A phenylalanine with a leucine beside it forms a greasy spot in an otherwise highly charged helical site on the small ribosomal subunit protein bS20 from Verrucomicrobiota. The binder is a nanobody, numbered sequentially along its chain rather than by an antibody scheme. All structures and outcomes here are computed, and none has been tested by experiment.

Target sequence: MANTRSALKNIRKNKTRYAQNRAISSRLKTLEKRFLSSVEDKNKDDAISHAASFISALEKSGKRNMAHINKISRKKSRCSALISGI

Starting nanobody: DVQLVESGGGLVQPGGSLRLSCAASGRIALIAIIGWFRQAPGKEREFVVAINRDGGTDDAVSLEGRFTISRDNAKNTVYLQINSLRPEDTAVYYCASKLSTSDDFTDDEKEYDYWGQGTLVTVSS

Computed backbone of the complex, before any changes:
Amino acid sequence: MANTRSALKNIRKNKTRYAQNRAISSRLKTLEKRFLSSVEDKNKDDAISHAASFISALEKSGKRNMAHINKISRKKSRCSALISGI
Amino acid sequence: DVQLVESGGGLVQPGGSLRLSCAASGRIALIAIIGWFRQAPGKEREFVVAINRDGGTDDAVSLEGRFTISRDNAKNTVYLQINSLRPEDTAVYYCASKLSTSDDFTDDEKEYDYWGQGTLVTVSS
Repeated sequence: MANTRSALKNIRKNKTRYAQNRAISSRLKTLEKRFLSSVEDKNKDDAISHAASFISALEKSGKRNMAHINKISRKKSRCSALISGI
Repeated sequence: DVQLVESGGGLVQPGGSLRLSCAASGRIALIAIIGWFRQAPGKEREFVVAINRDGGTDDAVSLEGRFTISRDNAKNTVYLQINSLRPEDTAVYYCASKLSTSDDFTDDEKEYDYWGQGTLVTVSS
């Protein structure tokens, strides 16, 4: 059935995209934890470096719609505030 | 190095109310979300409610609004008000904190970084 074959392709495509999104999310969590750990240790130089890595990965991972851009902007502000409190 | 200490648990009658406290200490400036979970005997731990840095809250739909979370920033303490208690609310209640750059909520316990030891709530018949 043509509709059945198309539906199976869409399911398979969605599963592949889900797996890719999971890997990206895991990478982002690792980078975030590294940044937060450096803030907790009060190491300002490391915190600045890890924030740059984290934000770079965030910008590369996401869609370019306004809601996502605003979300990234809020995360940048949070990182700056945490670094300033060291 | 965030420490969380729950208190306020105890024995209560059905239909009663109880207020649990979660006192946070240590590197609390890193906390983005504080949440409450519970685990009934023989069951998996489940999400109850959470509060973020801006005072926004997110609760489990199945709890029908009987659970209200609030925060006292001066005391670094989060409260869980439980109303209209039922025997099925009997559980160990855990406070947990997530350190994050985001204020987005999560009901996934694996995303929470620091946990209290729990406080037992028993609803008698």

At the start, the nanobody's CDR3 loop lies against target Glu32 and Phe35, with salt bridges to Lys29 and Lys71, while CDR1 sits by Glu40. Each round alters the parent sequence, meaning the best design so far. Substituted residues always belong to the nanobody.

Round 1 changes serine 100 to arginine in CDR3, where the serine hydrogen-bonds to target Glu32. The substitution is predicted to impair binding. The variant finds no reliable docking position, perhaps because arginine is too long for this spot despite its complementary charge.

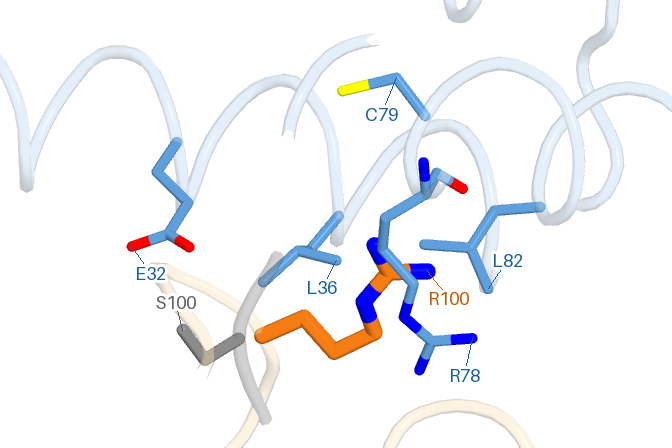
Serine 100 to arginine, overlaid on the parent's pose near target Glu32, Leu36 and Arg78, with the old side chain gray, the new one orange and target residues blue. Only one of the repeated predictions is pictured each time, with dashes for its possible hydrogen bonds; the text follows the consensus of the predictions, so the two can differ.

Round 2 takes threonine 101 to valine. This CDR3 threonine hydrogen-bonds to target Glu32 through both backbone and side chain, and lies against Glu32, Phe35, Phe54 and Cys79. The predicted effect is positive, and the variant becomes the parent sequence. Valine keeps the backbone bond and nestles among Phe35, Phe54, Lys75, Arg78 and Cys79. Its methyl probably suits these largely nonpolar surroundings better than the hydroxyl it replaces.

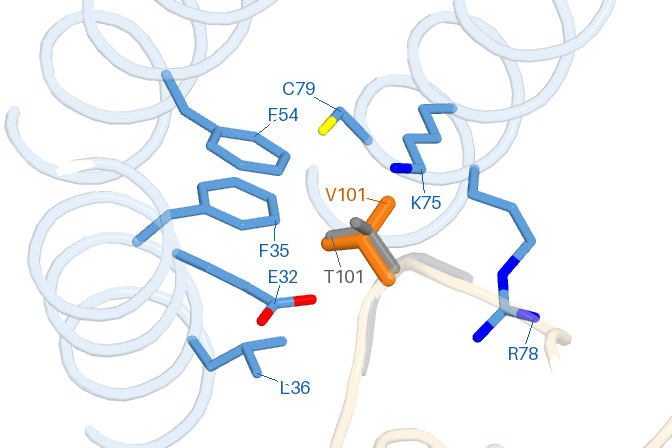
Threonine 101 to valine among target Glu32, Phe35, Phe54 and Cys79.

Round 3 pairs alanine 29 to serine in CDR1 with glutamate 111 to aspartate in CDR3. The alanine grazes target Leu82, and the glutamate now has no lasting contact. The pair is inferior by the score and is dropped. Ser29 has no stable partner, Asp111 only brushes target Lys29, and binder Val101 settles against Glu32. These small differences do not explain the decline.

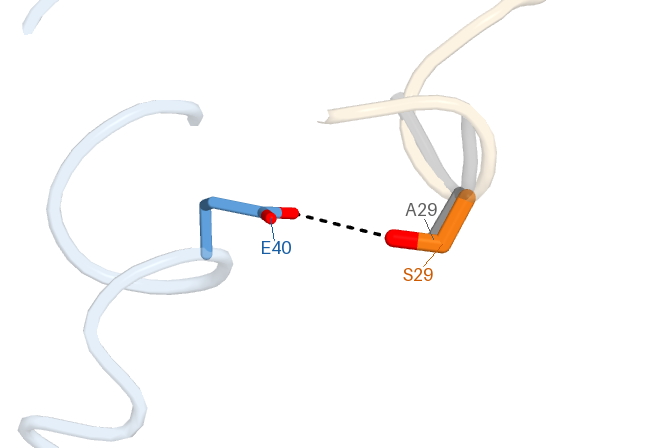
Alanine 29 to serine near target Glu40, with the old binder overlaid on the new pose.

In round 4, the substitution is aspartate 113 to asparagine, at a CDR3 position with no persistent target contact. It is computed to be unfavorable, so the parent sequence stays. Asparagine makes no steady contact either, while binder Val101 gains packing on target Glu32 and binder Arg27 loses its packing on Glu40. Any effect is presumably indirect.

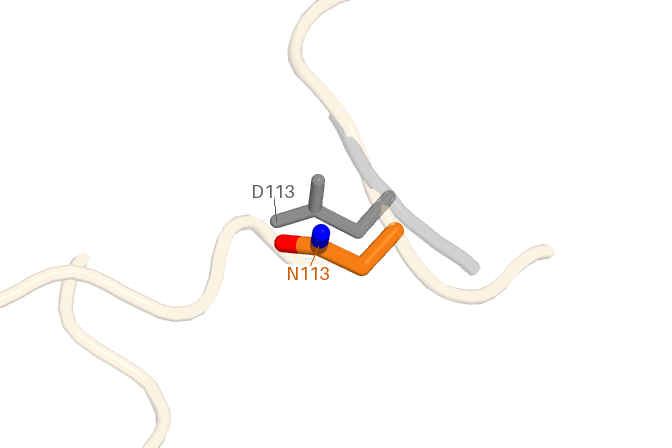
Aspartate 113 to asparagine, with no target residue close enough to draw.

Round 5 combines serine 102 to aspartate with lysine 110 to phenylalanine, both in CDR3. The serine skims target Glu32 and Lys75, and the lysine has no regular partner. Together they are predicted to improve binding, and both are carried forward. Asp102 forms a salt bridge with Lys75, while Phe110 rests on Tyr18 and Arg22 and bonds to Lys29 through its backbone. The nanobody shifts, adding hydrogen bonds from its Arg27 to target Ser37 and its Ser100 to Lys75, and laying its Leu99 against Lys33. Binder Leu30 leaves Val39, and Val101 leaves Phe54 and Cys79. Charge pairing and aromatic stacking could each help, but their shares cannot be separated.

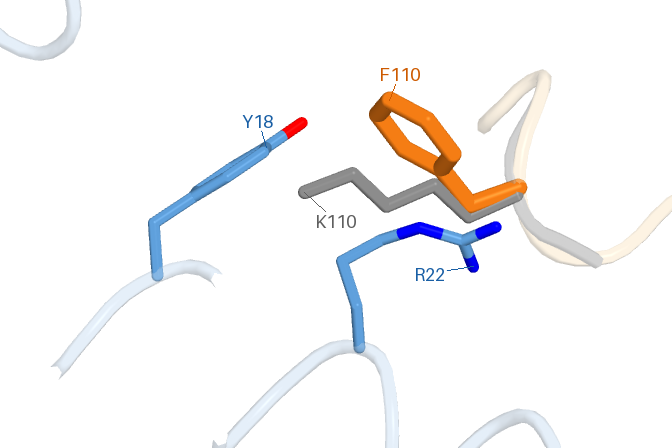
Lysine 110 to phenylalanine beside target Tyr18 and Arg22, with the old binder overlaid on the new pose.

Round 6 changes arginine 27 to histidine in CDR1, where the arginine hydrogen-bonds to target Ser37 and forms a salt bridge with Asp41. The predicted effect is strongly negative, and the arginine stays. Histidine merely leans on Glu40, the pose moves, and the binder's Leu99 and Ser100 lose hold of Lys33 and Lys75. A shorter, mostly neutral side chain probably cannot anchor this acidic edge.

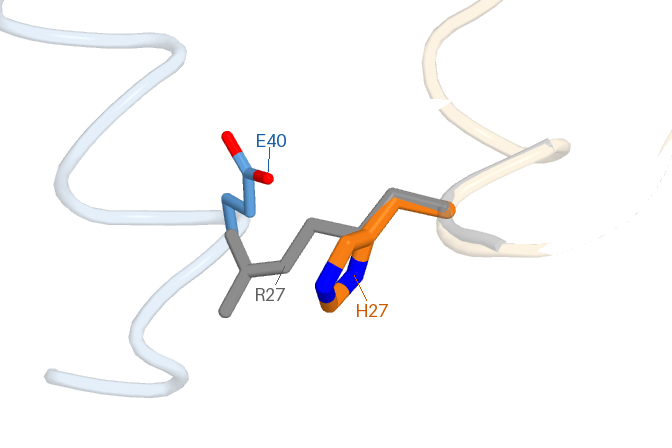
Arginine 27 to histidine near target Glu40, with the old binder overlaid on the new pose.

Round 7 returns valine 101 to threonine. The valine now sits among target Phe35, Leu36, Lys75, Arg78 and Leu82, with backbone bonds to Glu32 and Arg78. The reversal is far inferior by the score and is discarded. Threonine hydrogen-bonds to Glu32 and Lys75, but the Arg78 backbone bond disappears, as do the same Leu99 and Ser100 contacts. As in round 2, the pocket appears to prefer a nonpolar occupant over extra hydrogen bonds.

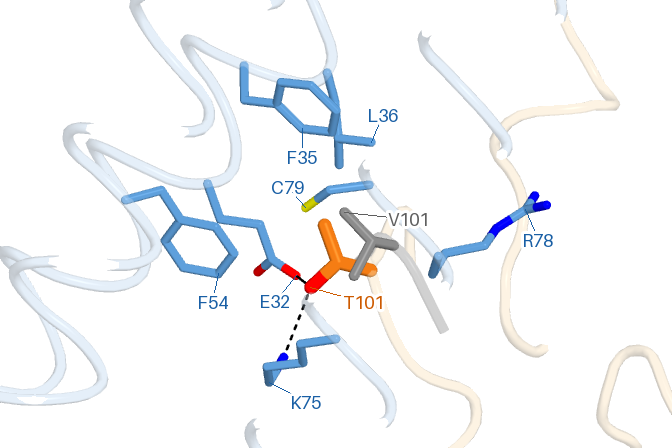
Valine 101 to threonine among target Glu32, Phe35, Leu36 and Lys75.

Round 8 tries arginine 27 to asparagine, replacing the partner of target Ser37 and Asp41. This is computed to be unfavorable and is not kept. Asparagine hydrogen-bonds to Glu40, the nanobody repositions, and its Leu30 slides from Leu36 to Leu82. New backbone bonds to target Glu40 and Arg78 apparently do not make up for the salt bridge and the lost Leu99 and Ser100 contacts.

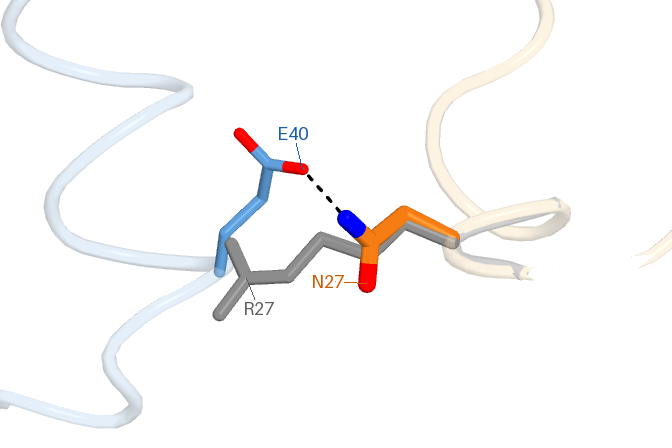
Arginine 27 to asparagine near target Glu40, with the old binder overlaid on the new pose.

Round 9 joins arginine 27 to aspartate with aspartate 102 to asparagine. The old residues form salt bridges with target Asp41 and Lys75, respectively. The combination is predicted to impair binding severely, leaving the parent sequence unchanged. In a shifted pose, Asp27 faces the like charge of Glu40, and Asn102 only rests against Lys75. Either loss of charge pairing could be responsible.

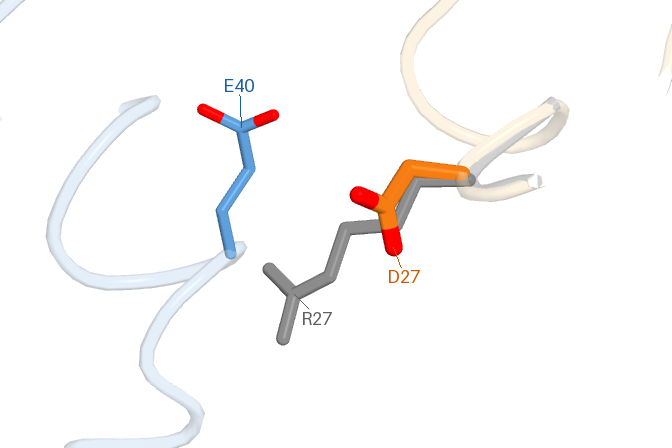
Arginine 27 to aspartate near target Glu40, with the old binder overlaid on the new pose.

Round 10 takes phenylalanine 110 to tryptophan, where the ring lies on target Tyr18 and Arg22 and the backbone bonds to Lys29. The predicted effect is roughly neutral, so phenylalanine remains. Tryptophan makes the same contacts, suggesting room for a larger ring but little reward for it.

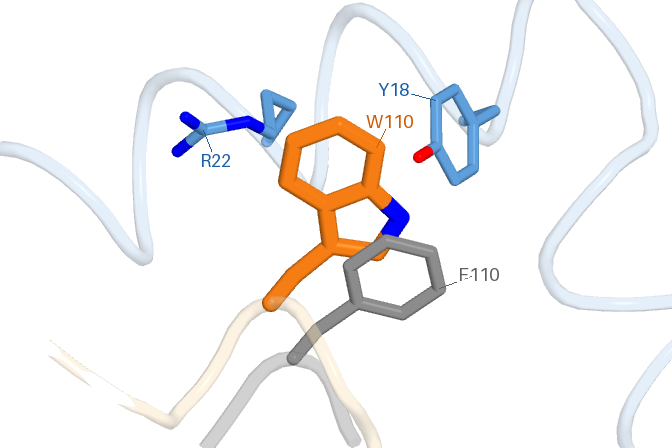
Phenylalanine 110 to tryptophan beside target Tyr18 and Arg22.

Round 11 revisits aspartate 113 to asparagine, with the aspartate now salt-bridged to target Lys29 and Lys33. The variant is superior by the score and becomes the parent sequence. Asparagine only grazes Lys29, while binder Tyr114 gains a hydrogen bond to Lys33 and binder Arg27 lets go of Ser37. The contacts do not clearly explain why giving up salt bridges helps. The contrast with round 4 suggests that the effect depends on the surrounding sequence and pose.

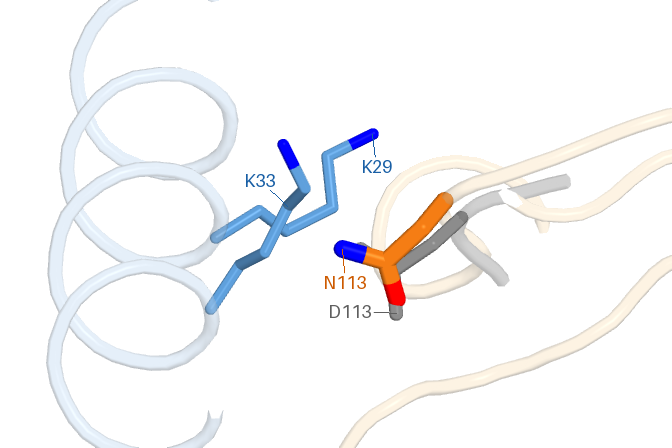
Aspartate 113 to asparagine near target Lys29 and Lys33.

Round 12 couples phenylalanine 110 to methionine with asparagine 113 to serine. The ring lies on target Arg22, and the asparagine lightly touches Lys29. The pair is computed to be highly unfavorable and is dropped. Met110 keeps the backbone bond to Lys29 but leaves Arg22, Ser113 has no steady partner, and binder Tyr112 loses its backbone bond to Lys29. Losing the flat ring is a plausible cause, though the serine may contribute.

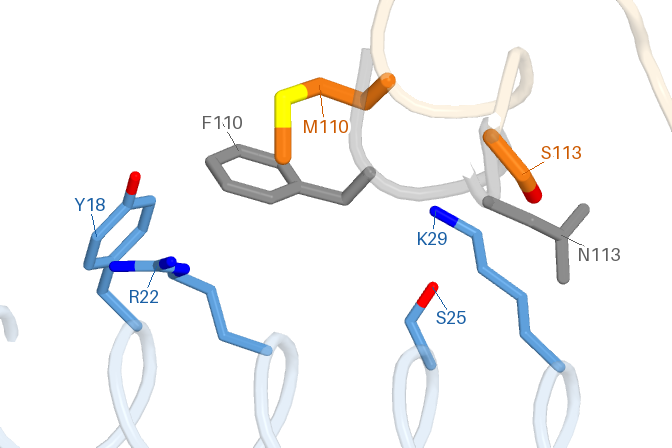
Phenylalanine 110 to methionine and asparagine 113 to serine near target Tyr18, Arg22, Ser25 and Lys29.

Round 13 makes two CDR3 substitutions, valine 101 to isoleucine and tyrosine 114 to phenylalanine. The valine fills the pocket by target Phe35 and Leu36, and the tyrosine hydrogen-bonds to Lys33. The predicted effect is sharply negative, so neither is kept. No dependable pose emerges, which could reflect crowding in the pocket, the missing hydroxyl, or both.

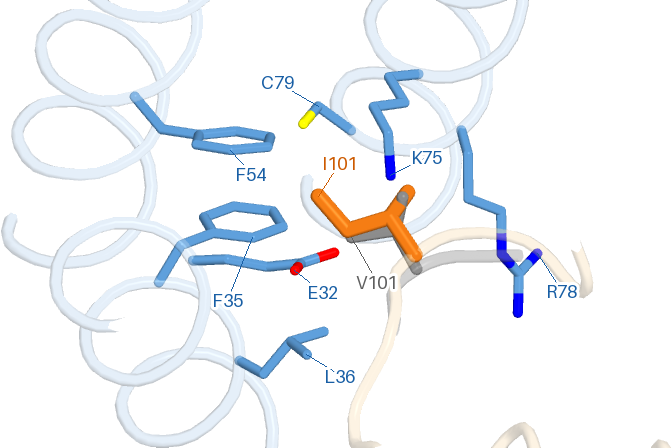
Valine 101 to isoleucine among target Phe35, Leu36, Lys75 and Arg78.

Round 14 tests alanine 29 to serine alone, with the alanine just brushing target Glu40. The variant is about level by the score, and alanine stays. Serine adds a hydrogen bond to Glu40, which may be worth little where water competes for the same groups.

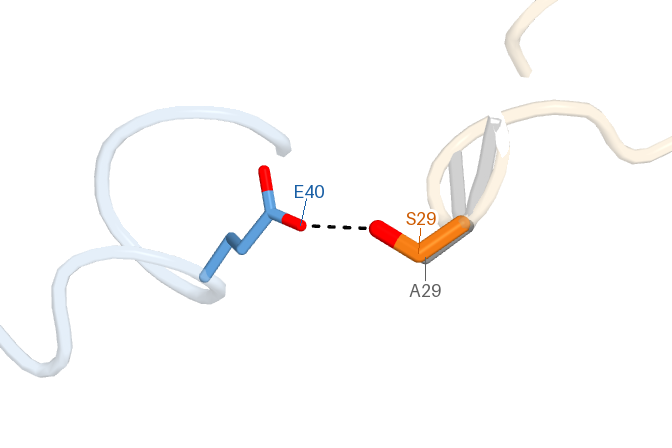
Alanine 29 to serine beside target Glu40.

Round 15 combines glutamate 111 to glutamine with tyrosine 112 to asparagine in CDR3. The glutamate skims target Ser25 and Lys29, and the tyrosine's backbone bonds to Lys29. The pair is predicted to impair binding greatly and is set aside. The complex cannot be placed with confidence; the charge may matter near the lysine, or the ring may support the loop's shape.

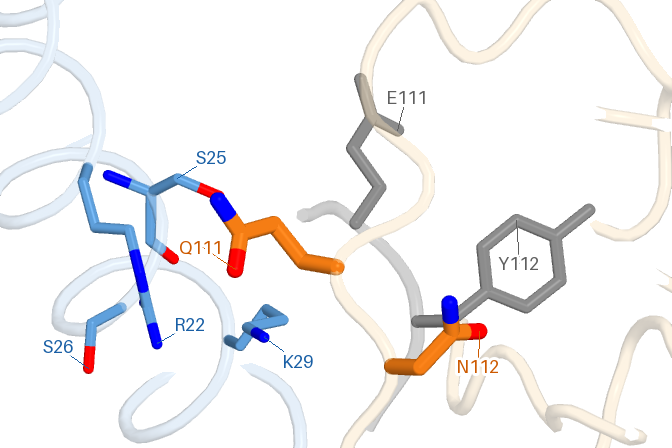
Glutamate 111 to glutamine and tyrosine 112 to asparagine, overlaid on the parent's pose near target Arg22, Ser25 and Lys29.

Round 16 changes leucine 99 to alanine and glutamate 111 to serine. This CDR3 leucine lies against target Lys33, while the glutamate has its light contact with Ser25 and Lys29. The variant is far inferior by the score, and the parent sequence stands. Docking is again uncertain, possibly from lost packing, lost charge, or both.

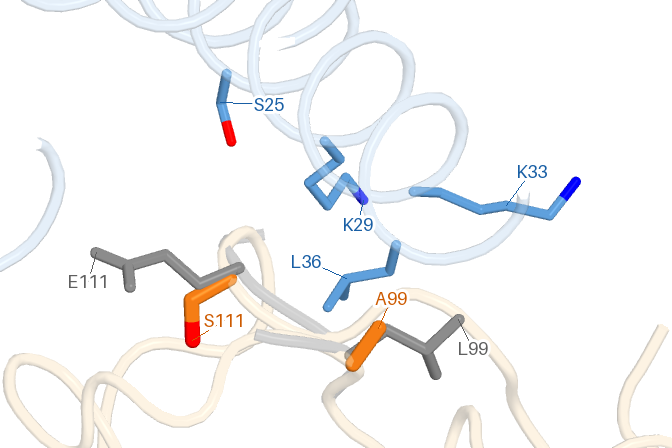
Leucine 99 to alanine and glutamate 111 to serine, overlaid on the parent's pose near target Ser25, Lys29 and Lys33.

Round 17 pairs arginine 27 to lysine with serine 100 to aspartate. The arginine now forms salt bridges with target Glu40 and Asp41, and the serine hydrogen-bonds to Glu32 and Lys75. The result is computed to be very unfavorable, and both are discarded. There is no trustworthy pose. Aspartate may repel Glu32, and lysine may span the two acids less well than arginine.

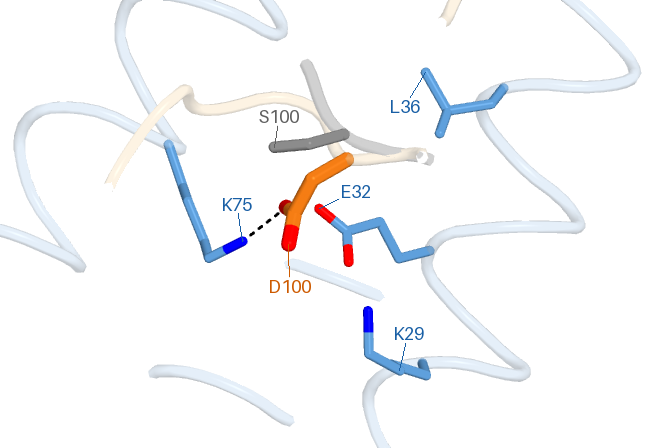
Serine 100 to aspartate near target Lys29, Glu32, Leu36 and Lys75.

The best design overall comes from round 11 and carries threonine 101 to valine, serine 102 to aspartate, lysine 110 to phenylalanine and aspartate 113 to asparagine. It is far superior to the start by the score, although its predicted interface is only moderately confident.

Final nanobody: DVQLVESGGGLVQPGGSLRLSCAASGRIALIAIIGWFRQAPGKEREFVVAINRDGGTDDAVSLEGRFTISRDNAKNTVYLQINSLRPEDTAVYYCASKLSVDDDFTDDEFEYNYWGQGTLVTVSS

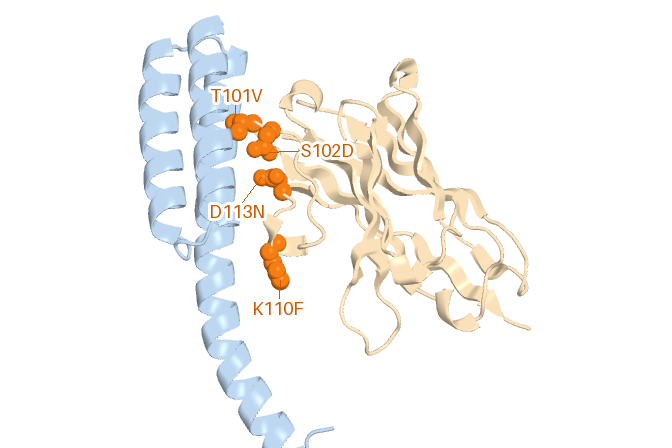
The whole final complex, with the target pale blue, the binder pale orange and side chains that differ from the start as orange spheres.

For this target, the predictions favor a compact nonpolar valine at binder position 101, in the pocket formed by target Phe35, Leu36, Lys75, Arg78 and Leu82. They favor arginine at 27 against target Glu40 and Asp41, and a small polar serine at 100 between Glu32 and Lys75. An acid at 102 facing Lys75 and an aromatic ring at 110 on Arg22 are favored as a pair, with tryptophan doing about as well as phenylalanine. Asparagine at 113 is preferred only in the later setting.

The predictions argue against threonine at 101, arginine at 100, and short or uncharged replacements at 27. Binder Leu99, Glu111, Tyr112 and Tyr114, near target Lys29 and Lys33, also look best left alone, although they are only ever changed alongside another residue.